The target is FliS, the flagellar secretion chaperone, from a Bacillota bacterium, a protein that binds newly made flagellin and keeps it from assembling too early. The chain shown may be a single domain of it. The binder is a nanobody of 119 residues, and residues in both proteins are numbered sequentially along the chains given here.

Target, FliS: MRGNPYQQYKNTQIQTASQERLLIMLYEGAIKFTNQGKLAFEEEKYDNANELIKRAQDIVNELMISLDFNSGEVAGNLFALYEYIYHQLVQANIKKDTSILDEVTGLLTSLKETWVQALTSTKMQSKGEMGV

Starting design, nanobody: QVQLVESGGGLVQAGGSLRLSCAASGSISDFFTVGWYRQAPGKQRELVATINRRGATNYADSVKGRFTISRDNAKNTVYLQMNSLKPEDTAVYYCRHVEGPLADADSYWGQGTQVTVSS

Co-folded model of the target and the binder:
């Protein structure tokens, strides 16, 4: 039953948590692997960095194919943003450019915080706003 | 910078088929996504299907199994094959190219093409 890291995240959380929690875990995993890839670049461990960045790419691809279109245009915006993030991960790996990885972690962190805040607001107001 | 021309709309009976095309020209970036959206009168515009440059696709539940998005890289054209059409598919269909992280600011929209499905 062991898959790659993104499959373990997905399988475990589907059994025990809401869709919002699954999304947050995917963002956290992608941020983790991106940061580990950055550290590996700084240590000139390029093969290790390549593998870590590819794991982040896999998580971002899972985010894209798991999108729920019920959110309408928001889903289209997210699909495009995930593709941009995927593209930047590829470029960072090709160029060995850690500043691109910083952009990626910034975007993923902002997305994660948006979901966390929406989840908190839903519990406080009894009415959800799950845009973006 | 990017111009999109949609075609292929029209009037069709329920159960029929149409193929929409979205041809792109101009300064197309190194990456992009294409989405087909539709807007019926008095409703918000909704996402129907998406495709990225690597060919990964996603669909709204209401069209899965009936619609297929595809691309022809040589022509810079994305297609929406619509089969088993229903009256509720009646809408203006728009293609959208997104070429950056800033969603609306990085988006280019086609002019729209009307699809009308009679019962």
């Amino acid at each position: 039953m062991r898959g790659n890291p993104y499959q373990q995240y997905k399988n475990t959380q589907i059994q025990t948590a809401s869709q919002e929690r699954l999304l947050i875990m995917l963002y956290e995993g992608a941020i983790k692997f991106t940061n580990q890839g950055k550290l590996a670049f700084e240590e000139e461990k390029y093969d290790n960095a390549n593998e870590l960045i590819k794991r982040a790419q896999d998580i971002v691809n899972e985010l894209m194919i798991s999108l729920d279109f019920n959110s309408g245009e928001v889903a289209g915006n997210l699909f495009a943003l995930y593709e941009y993030i995927y593209h930047q991960l590829v470029q960072a790996n090709i160029k060995k450019d850690t500043s691109i990885l910083d952009e990626v972690t910034g975007l993923l962190t902002s997305l994660k915080e948006t979901w966390v805040q929406a989840l908190t607001s839903t519990k406080m107001q009894s009415k959800g706003e799950m845009g973006v | 910078q990017v111009q999109l021309v949609e075609s292929g709309g029209g009037l069709v009976q329920a159960g029929g088929s149409l193929r929409l095309s979205c041809a792109a020209s101009g300064s197309i970036s190194d990456f992009f996504t294409v989405g087909w959206y539709r807007q019926a009168p008095g409703k918000q515009r909704e996402l129907v299907a998406t495709i990225n440059r690597r060919g990964a696709t996603n669909y709204a539940d209401s069209v899965k199994g009936r619609f297929t998005i595809s691309r022809d890289n040589a022509k810079n054209t994305v297609y929406l094959q619509m089969n088993s059409l229903k009256p509720e598919d009646t809408a203006v269909y728009y293609c959208r190219h997104v070429e950056g992280p800033l969603a609306d600011a990085d988006s280019y929209w086609g002019q729209g093409t009307q699809v009308t499905v009679s019962s």

The structures and the binding effects described here were all computed; none of them was measured.

In its modelled pose, the starting design sat mainly on helical surface of FliS, with loop residues L67, F69 and G72 at one side. Binder CDR2 did much of the work. R54 formed a salt bridge with target E83, hydrogen-bonded to N61 and lay against Y86. N52 also hydrogen-bonded to E83 and touched F79. T50 rested on F69 and F79, while N58 hydrogen-bonded to the backbone of M64 and touched F69.

From CDR1, F31 lay against target Y84 and H87, and T33 against F79, A80 and E83. CDR3 was more lightly engaged: R96 hydrogen-bonded to N77, V98 met A80, P101 met Y84 and A103 met N77. The binder's framework helped too, with R45 in a salt bridge with E73, Y37 against the same residue, L47 against F69, G72 and A75, and A60 against F69.

Each trial below applied one or two mutations to the best design so far, called the reference. A mutant replaced the reference only if it was predicted to be better.

Trial 1: Y59L and R96S

The first mutations were Y59L in CDR2 and R96S in CDR3. Together they were predicted to be strongly deleterious, and the starting design remained the reference. In the reference, Y59 made only marginal contact with target F69, whereas R96 hydrogen-bonded to N77. The model did not settle on a reliable pose for the double mutant, so its new contacts cannot be read. One plausible reason is that serine is too short to replace arginine's reach towards N77, but the trial did not separate the two mutations.

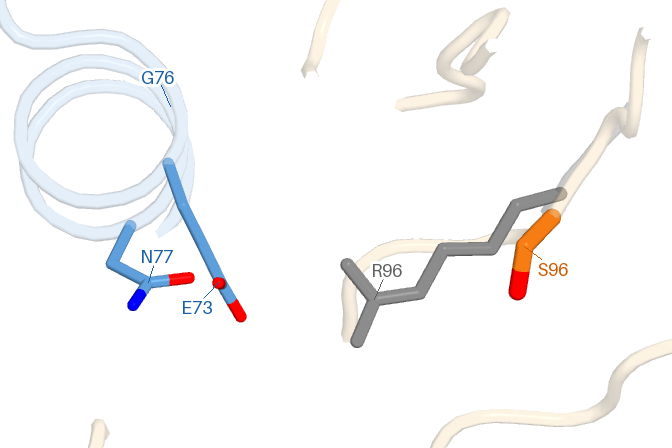
R96S in trial 1, with the old side chain in gray, the new one in orange, and target residues E73, G76 and N77 in blue. These views use one predicted model apiece and draw its polar contacts as dashes; the description keeps to bonds found in a majority of the models.

Trial 2: T33N and V98W

This trial paired T33N in CDR1 with V98W in CDR3. The pair was predicted to be neutral, so the reference did not change. N33 kept its contacts with target F79 and E83 but lost the one with A80. W98 still met A80 and now also reached G76 and F79, and the neighboring P101 picked up L81. The larger aromatic surface of tryptophan probably accounts for the wider contact at 98, yet the extra contact brought no predicted gain overall.

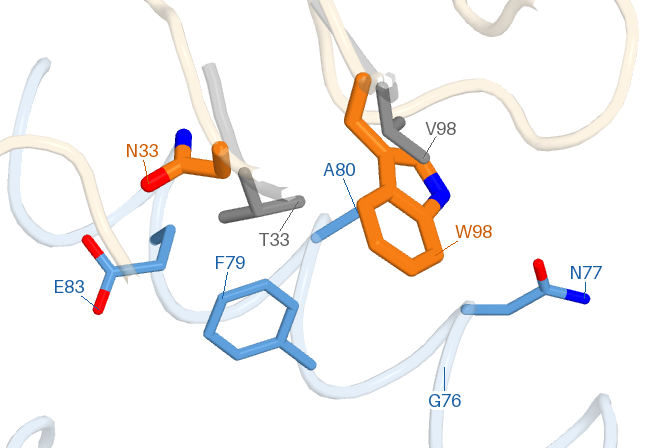
T33N and V98W in trial 2, beside target residues G76, N77, F79, A80 and E83.

Trial 3: R54N and G100K

Here R54N in CDR2 was combined with G100K in CDR3. Binding was predicted to weaken greatly, and the reference stayed in place. R54 had been one of the busiest residues in the interface, pairing with E83, hydrogen-bonding to N61 and lying against Y86. G100 had only grazed Y84. No dependable pose emerged for the mutant. Asparagine has no positive charge, so it could not have kept the salt bridge with E83, which may explain much of the loss; the part played by K100 is unknown.

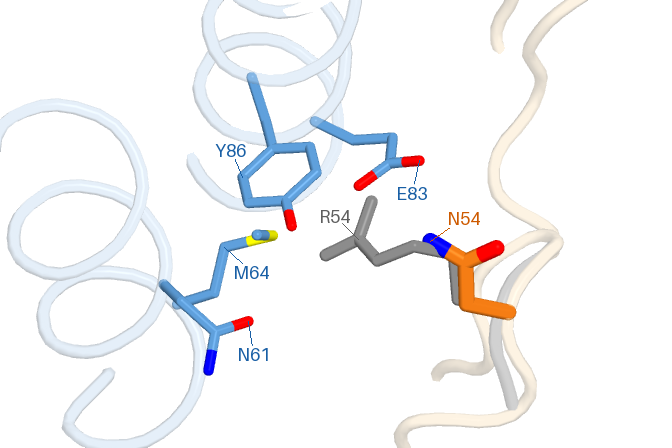
R54N in trial 3, laid onto the earlier design's pose, near target residues N61, M64, E83 and Y86.

Trial 4: N58D and P101H

The mutations were N58D in CDR2 and P101H in CDR3. The prediction was strongly deleterious, and the reference was kept. N58 had hydrogen-bonded to the backbone of target M64 and touched F69, while P101 had rested on Y84. The mutant's placement on the target was too uncertain to interpret. Aspartate is close to asparagine in size but carries a negative charge, which may suit this contact less well. P101H could equally have contributed.

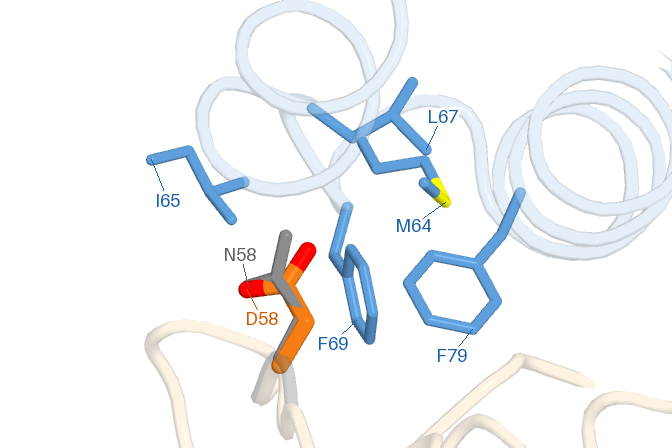
N58D in trial 4, laid onto the earlier design's pose, near target residues M64, I65, L67, F69 and F79.

Trial 5: N58D and R96Y

N58D appeared again, this time with R96Y in CDR3. This pair too was predicted to weaken binding severely, leaving the reference as it was. The contacts at stake were N58's hydrogen bond to the M64 backbone, its contact with F69, and R96's hydrogen bond to N77. Once more the model gave no pose firm enough to show what replaced them. N58D had now been present in two failures with different partners, which makes it a stronger suspect without proving the case. Tyrosine at 96 also removed a positive charge, as serine had in trial 1.

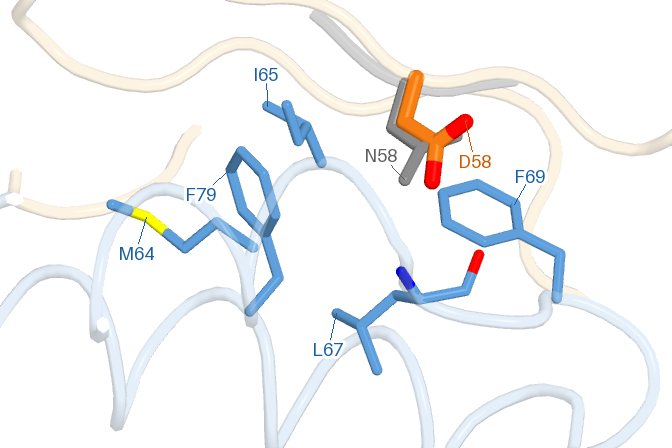
N58D in trial 5, laid onto the earlier design's pose, near target residues M64, I65, L67, F69 and F79.

Trial 6: T50R and G100Y

T50R in CDR2 was tested together with G100Y in CDR3. The result was predicted to be strongly deleterious, and the reference held. T50 is a small residue that had sat against two target aromatics, F69 and F79; G100 had made only slight contact with Y84. The predicted complex was not trustworthy enough for contacts to be assigned. A long, charged arginine is probably a poor fit for a spot lined by aromatic rings, although Y100 cannot be cleared of blame.

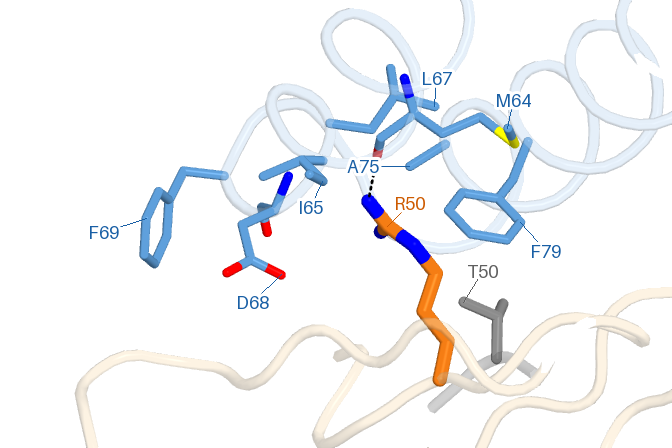
T50R in trial 6, near target residues M64, I65, L67, D68, F69, A75 and F79.

Trial 7: T50K and Y59L

The next pair was T50K and Y59L, both in CDR2. Binding was again predicted to weaken sharply, so the reference was retained. T50 had contacted target F69 and F79, and Y59 had made a faint contact with F69. The model could not place the mutant with confidence. Lysine, like arginine, brings length and positive charge to a largely hydrophobic spot, so the inference from trial 6 fits here as well. Y59L, however, had also been present in the failure of trial 1.

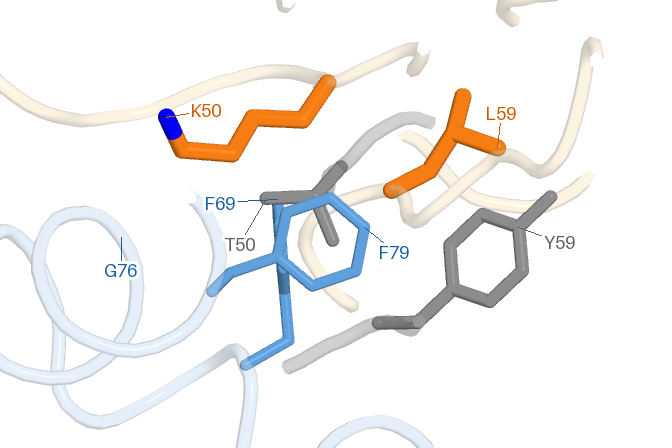
T50K and Y59L in trial 7, near target residues F69, G76 and F79.

Trial 8: F31L and T33N

Both mutations, F31L and T33N, fell in CDR1. The pair was predicted to be strongly deleterious, and the reference did not move. F31 had lain against target Y84 and H87, and T33 against F79, A80 and E83. No reliable arrangement was found for the mutant. Since T33N had been tolerated alongside V98W in trial 2, suspicion leans towards F31L, which swaps an aromatic ring for a smaller aliphatic side chain next to Y84 and H87. That remains an inference, because F31L was not tested alone.

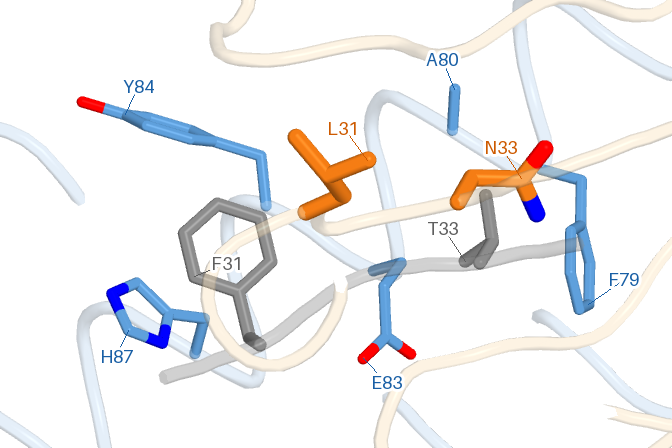
T33N and F31L in trial 8, near target residues F79, A80, E83, Y84 and H87.

Trial 9: R54P and D104Q

R54P in CDR2 was joined by D104Q in CDR3. The prediction was strongly deleterious, and the reference was unchanged. P54 made no lasting contact with the target, so the salt bridge with E83, the hydrogen bond to N61 and the contact with Y86 all disappeared. Position 104 had no stable contact before or after. Elsewhere, framework residue Y37 lost E73. Proline is short and uncharged and cannot stand in for arginine opposite E83, which is the likeliest reason for the loss.

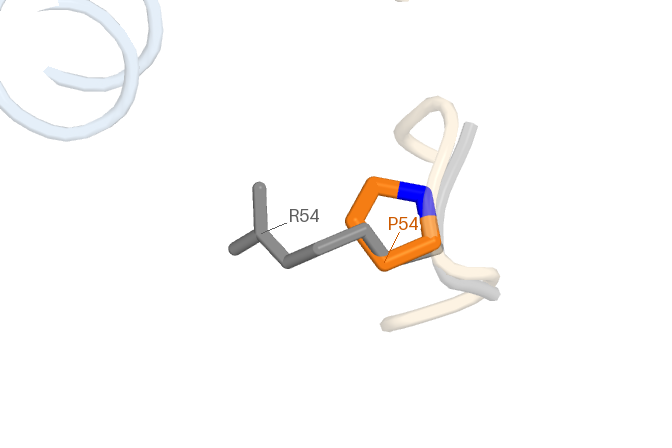
R54P in trial 9, with the old binder laid onto the new pose and no target residue close enough to be drawn.

Trial 10: F31W

This trial made a single mutation, F31W in CDR1. It was predicted to be neutral, and the reference was not replaced. W31 kept both of the target contacts F31 had made, with Y84 and H87, and added one with E83. One aromatic residue had replaced another, which probably explains why so little changed. The added contact with E83 gave no predicted advantage.

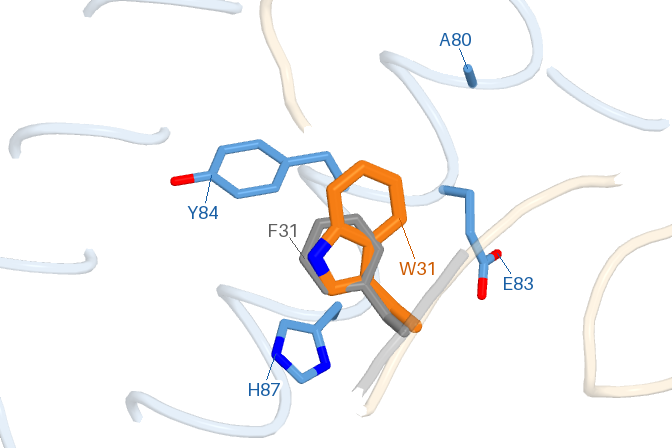
F31W in trial 10, near target residues A80, E83, Y84 and H87.

Trial 11: R54S

R54S was tested alone. It was predicted to be strongly deleterious, and the reference stood. S54 had no stable contact with the target, so the links to E83, N61 and Y86 were gone. The damage also spread: L47 lost A75, and N52 lost F79. Because nothing else was mutated, this trial tied a large predicted loss directly to R54. Serine has neither the charge nor the length of arginine, and that is probably why it failed.

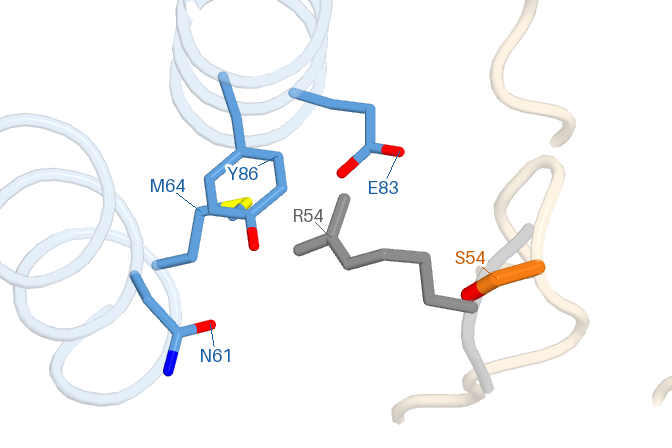
R54S in trial 11, near target residues N61, M64, E83 and Y86.

Trial 12: N52W and D104L

N52W in CDR2 came with D104L in CDR3. Together they were predicted to weaken binding greatly, and the reference was kept. N52 had touched target F79 and E83 and hydrogen-bonded to E83, whereas D104 had no stable contact. The mutant's pose was too doubtful to compare. Tryptophan is far larger than asparagine and may simply not have fitted between binder and target, but D104L was not ruled out as a cause.

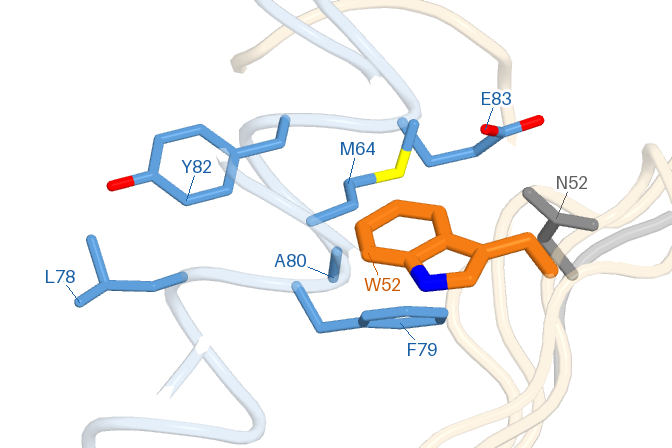
N52W in trial 12, laid onto the earlier design's pose, near target residues M64, L78, F79, A80, Y82 and E83.

Trial 13: F32N

The only mutation was F32N in CDR1. It was predicted to be beneficial, and the F32N design became the new reference. F32 had made just a marginal contact with target E83, and N32 made no stable contact at all. The contacts therefore do not explain the gain. What can be said is that the large aromatic side chain at 32 was not needed at the interface.

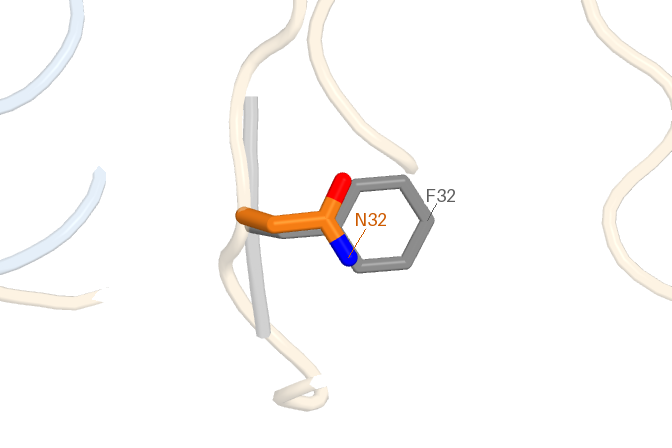
F32N in trial 13, with no target residue close enough to be drawn.

Trial 14: N52S and A56I

Two CDR2 mutations, N52S and A56I, were added to the F32N design. The pair was predicted to strengthen binding, and the design with all three mutations became the reference. S52 still touched target F79 and E83, though the hydrogen bond to E83 was lost. At 56, alanine had barely reached F79, while isoleucine made firm contact with both M64 and F79. The added hydrophobic surface at 56 is a reasonable explanation, but the two mutations were not tested apart.

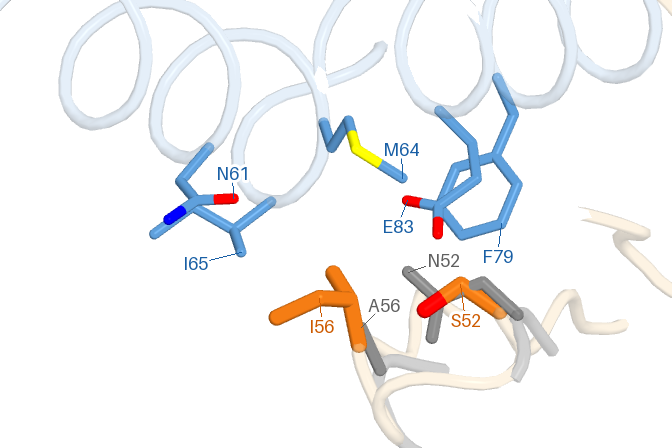
N52S and A56I in trial 14, near target residues N61, M64, I65, F79 and E83.

Trial 15: R54Y and I56A

This trial combined R54Y with I56A, which returned position 56 to its original alanine. The pair was predicted to be deleterious, clearly though not as drastically as the earlier failures, and the reference was kept. Y54 lay against target Y86 and H87 and hydrogen-bonded to H87, but the salt bridge with E83 and the hydrogen bond to N61 were lost. A56 kept M64 and gave up F79.

Other residues partly made up for E83: F31 came into contact with it, T33 exchanged its packing there for a hydrogen bond, and the backbone of R53 formed another. Tyrosine has no positive charge to pair with E83, so the new contacts probably did not fully compensate. How much I56A added to the loss is unresolved.

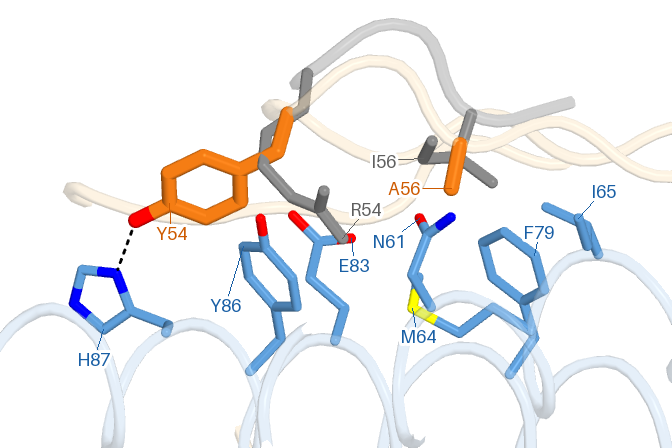
R54Y and I56A in trial 15, near target residues N61, M64, I65, F79, E83, Y86 and H87.

Trial 16: V98I and G100W

Both mutations, V98I and G100W, were in CDR3. The pair was predicted to be beneficial, and this design became the reference. I98 kept the contact with target A80. G100 had made no stable contact in the previous reference, whereas W100 settled against Y84. Around them, P101 gained A80 and L81, and R96 gained contact with E73. A103 lost N77, and D104 no longer sat close to E73, a residue of like charge. The new aromatic contact with Y84 may have helped, but the trial does not divide the credit between the two mutations.

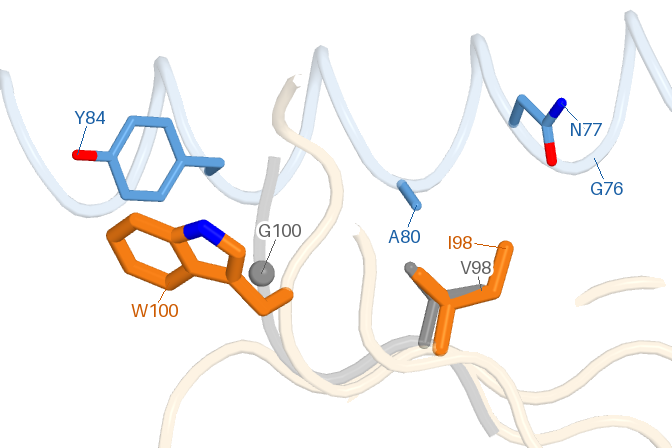
V98I and G100W in trial 16, near target residues G76, N77, A80 and Y84.

The final design

The best design overall was the one from trial 16. It differed from the start by F32N, N52S, A56I, V98I and G100W, and was predicted to bind far better than the starting design, with a confidently modelled interface.

Final design, nanobody: QVQLVESGGGLVQAGGSLRLSCAASGSISDFNTVGWYRQAPGKQRELVATISRRGITNYADSVKGRFTISRDNAKNTVYLQMNSLKPEDTAVYYCRHIEWPLADADSYWGQGTQVTVSS

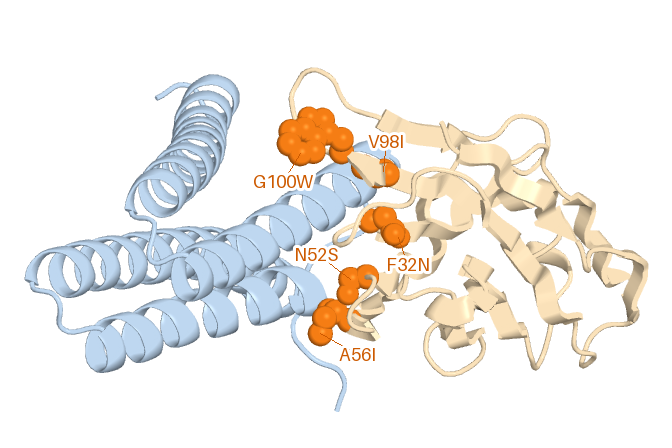
The whole final complex, with the target in pale blue, the binder in pale orange, and the side chains that differ from the start as orange spheres.

What this target wants from a binder

The predictions favor, above all, a long, positively charged side chain at binder position 54, facing target E83, N61 and Y86. Asparagine, proline, serine and tyrosine all did worse there, and serine did so as the only mutation. Arginine at 96 also looks worth keeping: in the final model it hydrogen-bonded to N77 and formed a salt bridge with E73, which R45 paired with too. Serine and tyrosine at 96 appeared only in failed pairs, so that advice is less certain.

Around these charges, FliS offers a hydrophobic and aromatic surface. Next to Y84 and H87, position 31 favors an aromatic residue; tryptophan matched phenylalanine, while leucine failed in a pair. Isoleucine at 56, against M64 and F79, and the combination of isoleucine at 98 with tryptophan at 100, near A80 and Y84, belonged to improved designs. An aromatic residue at 100 is not a guarantee, since tyrosine there failed alongside T50R.

Some positions favor restraint. Small, uncharged threonine suits 50, by F69 and F79, where arginine and lysine both sat in failed pairs. Serine was accepted at 52, while tryptophan there was part of a failure. Asparagine is the safer choice at 58, where aspartate failed with two different partners. At 32, asparagine was better than phenylalanine for reasons the contacts do not reveal. The main things to avoid are losing the positive charge at 54, placing long charged side chains against F69 and F79, and assuming that more contact always means stronger predicted binding.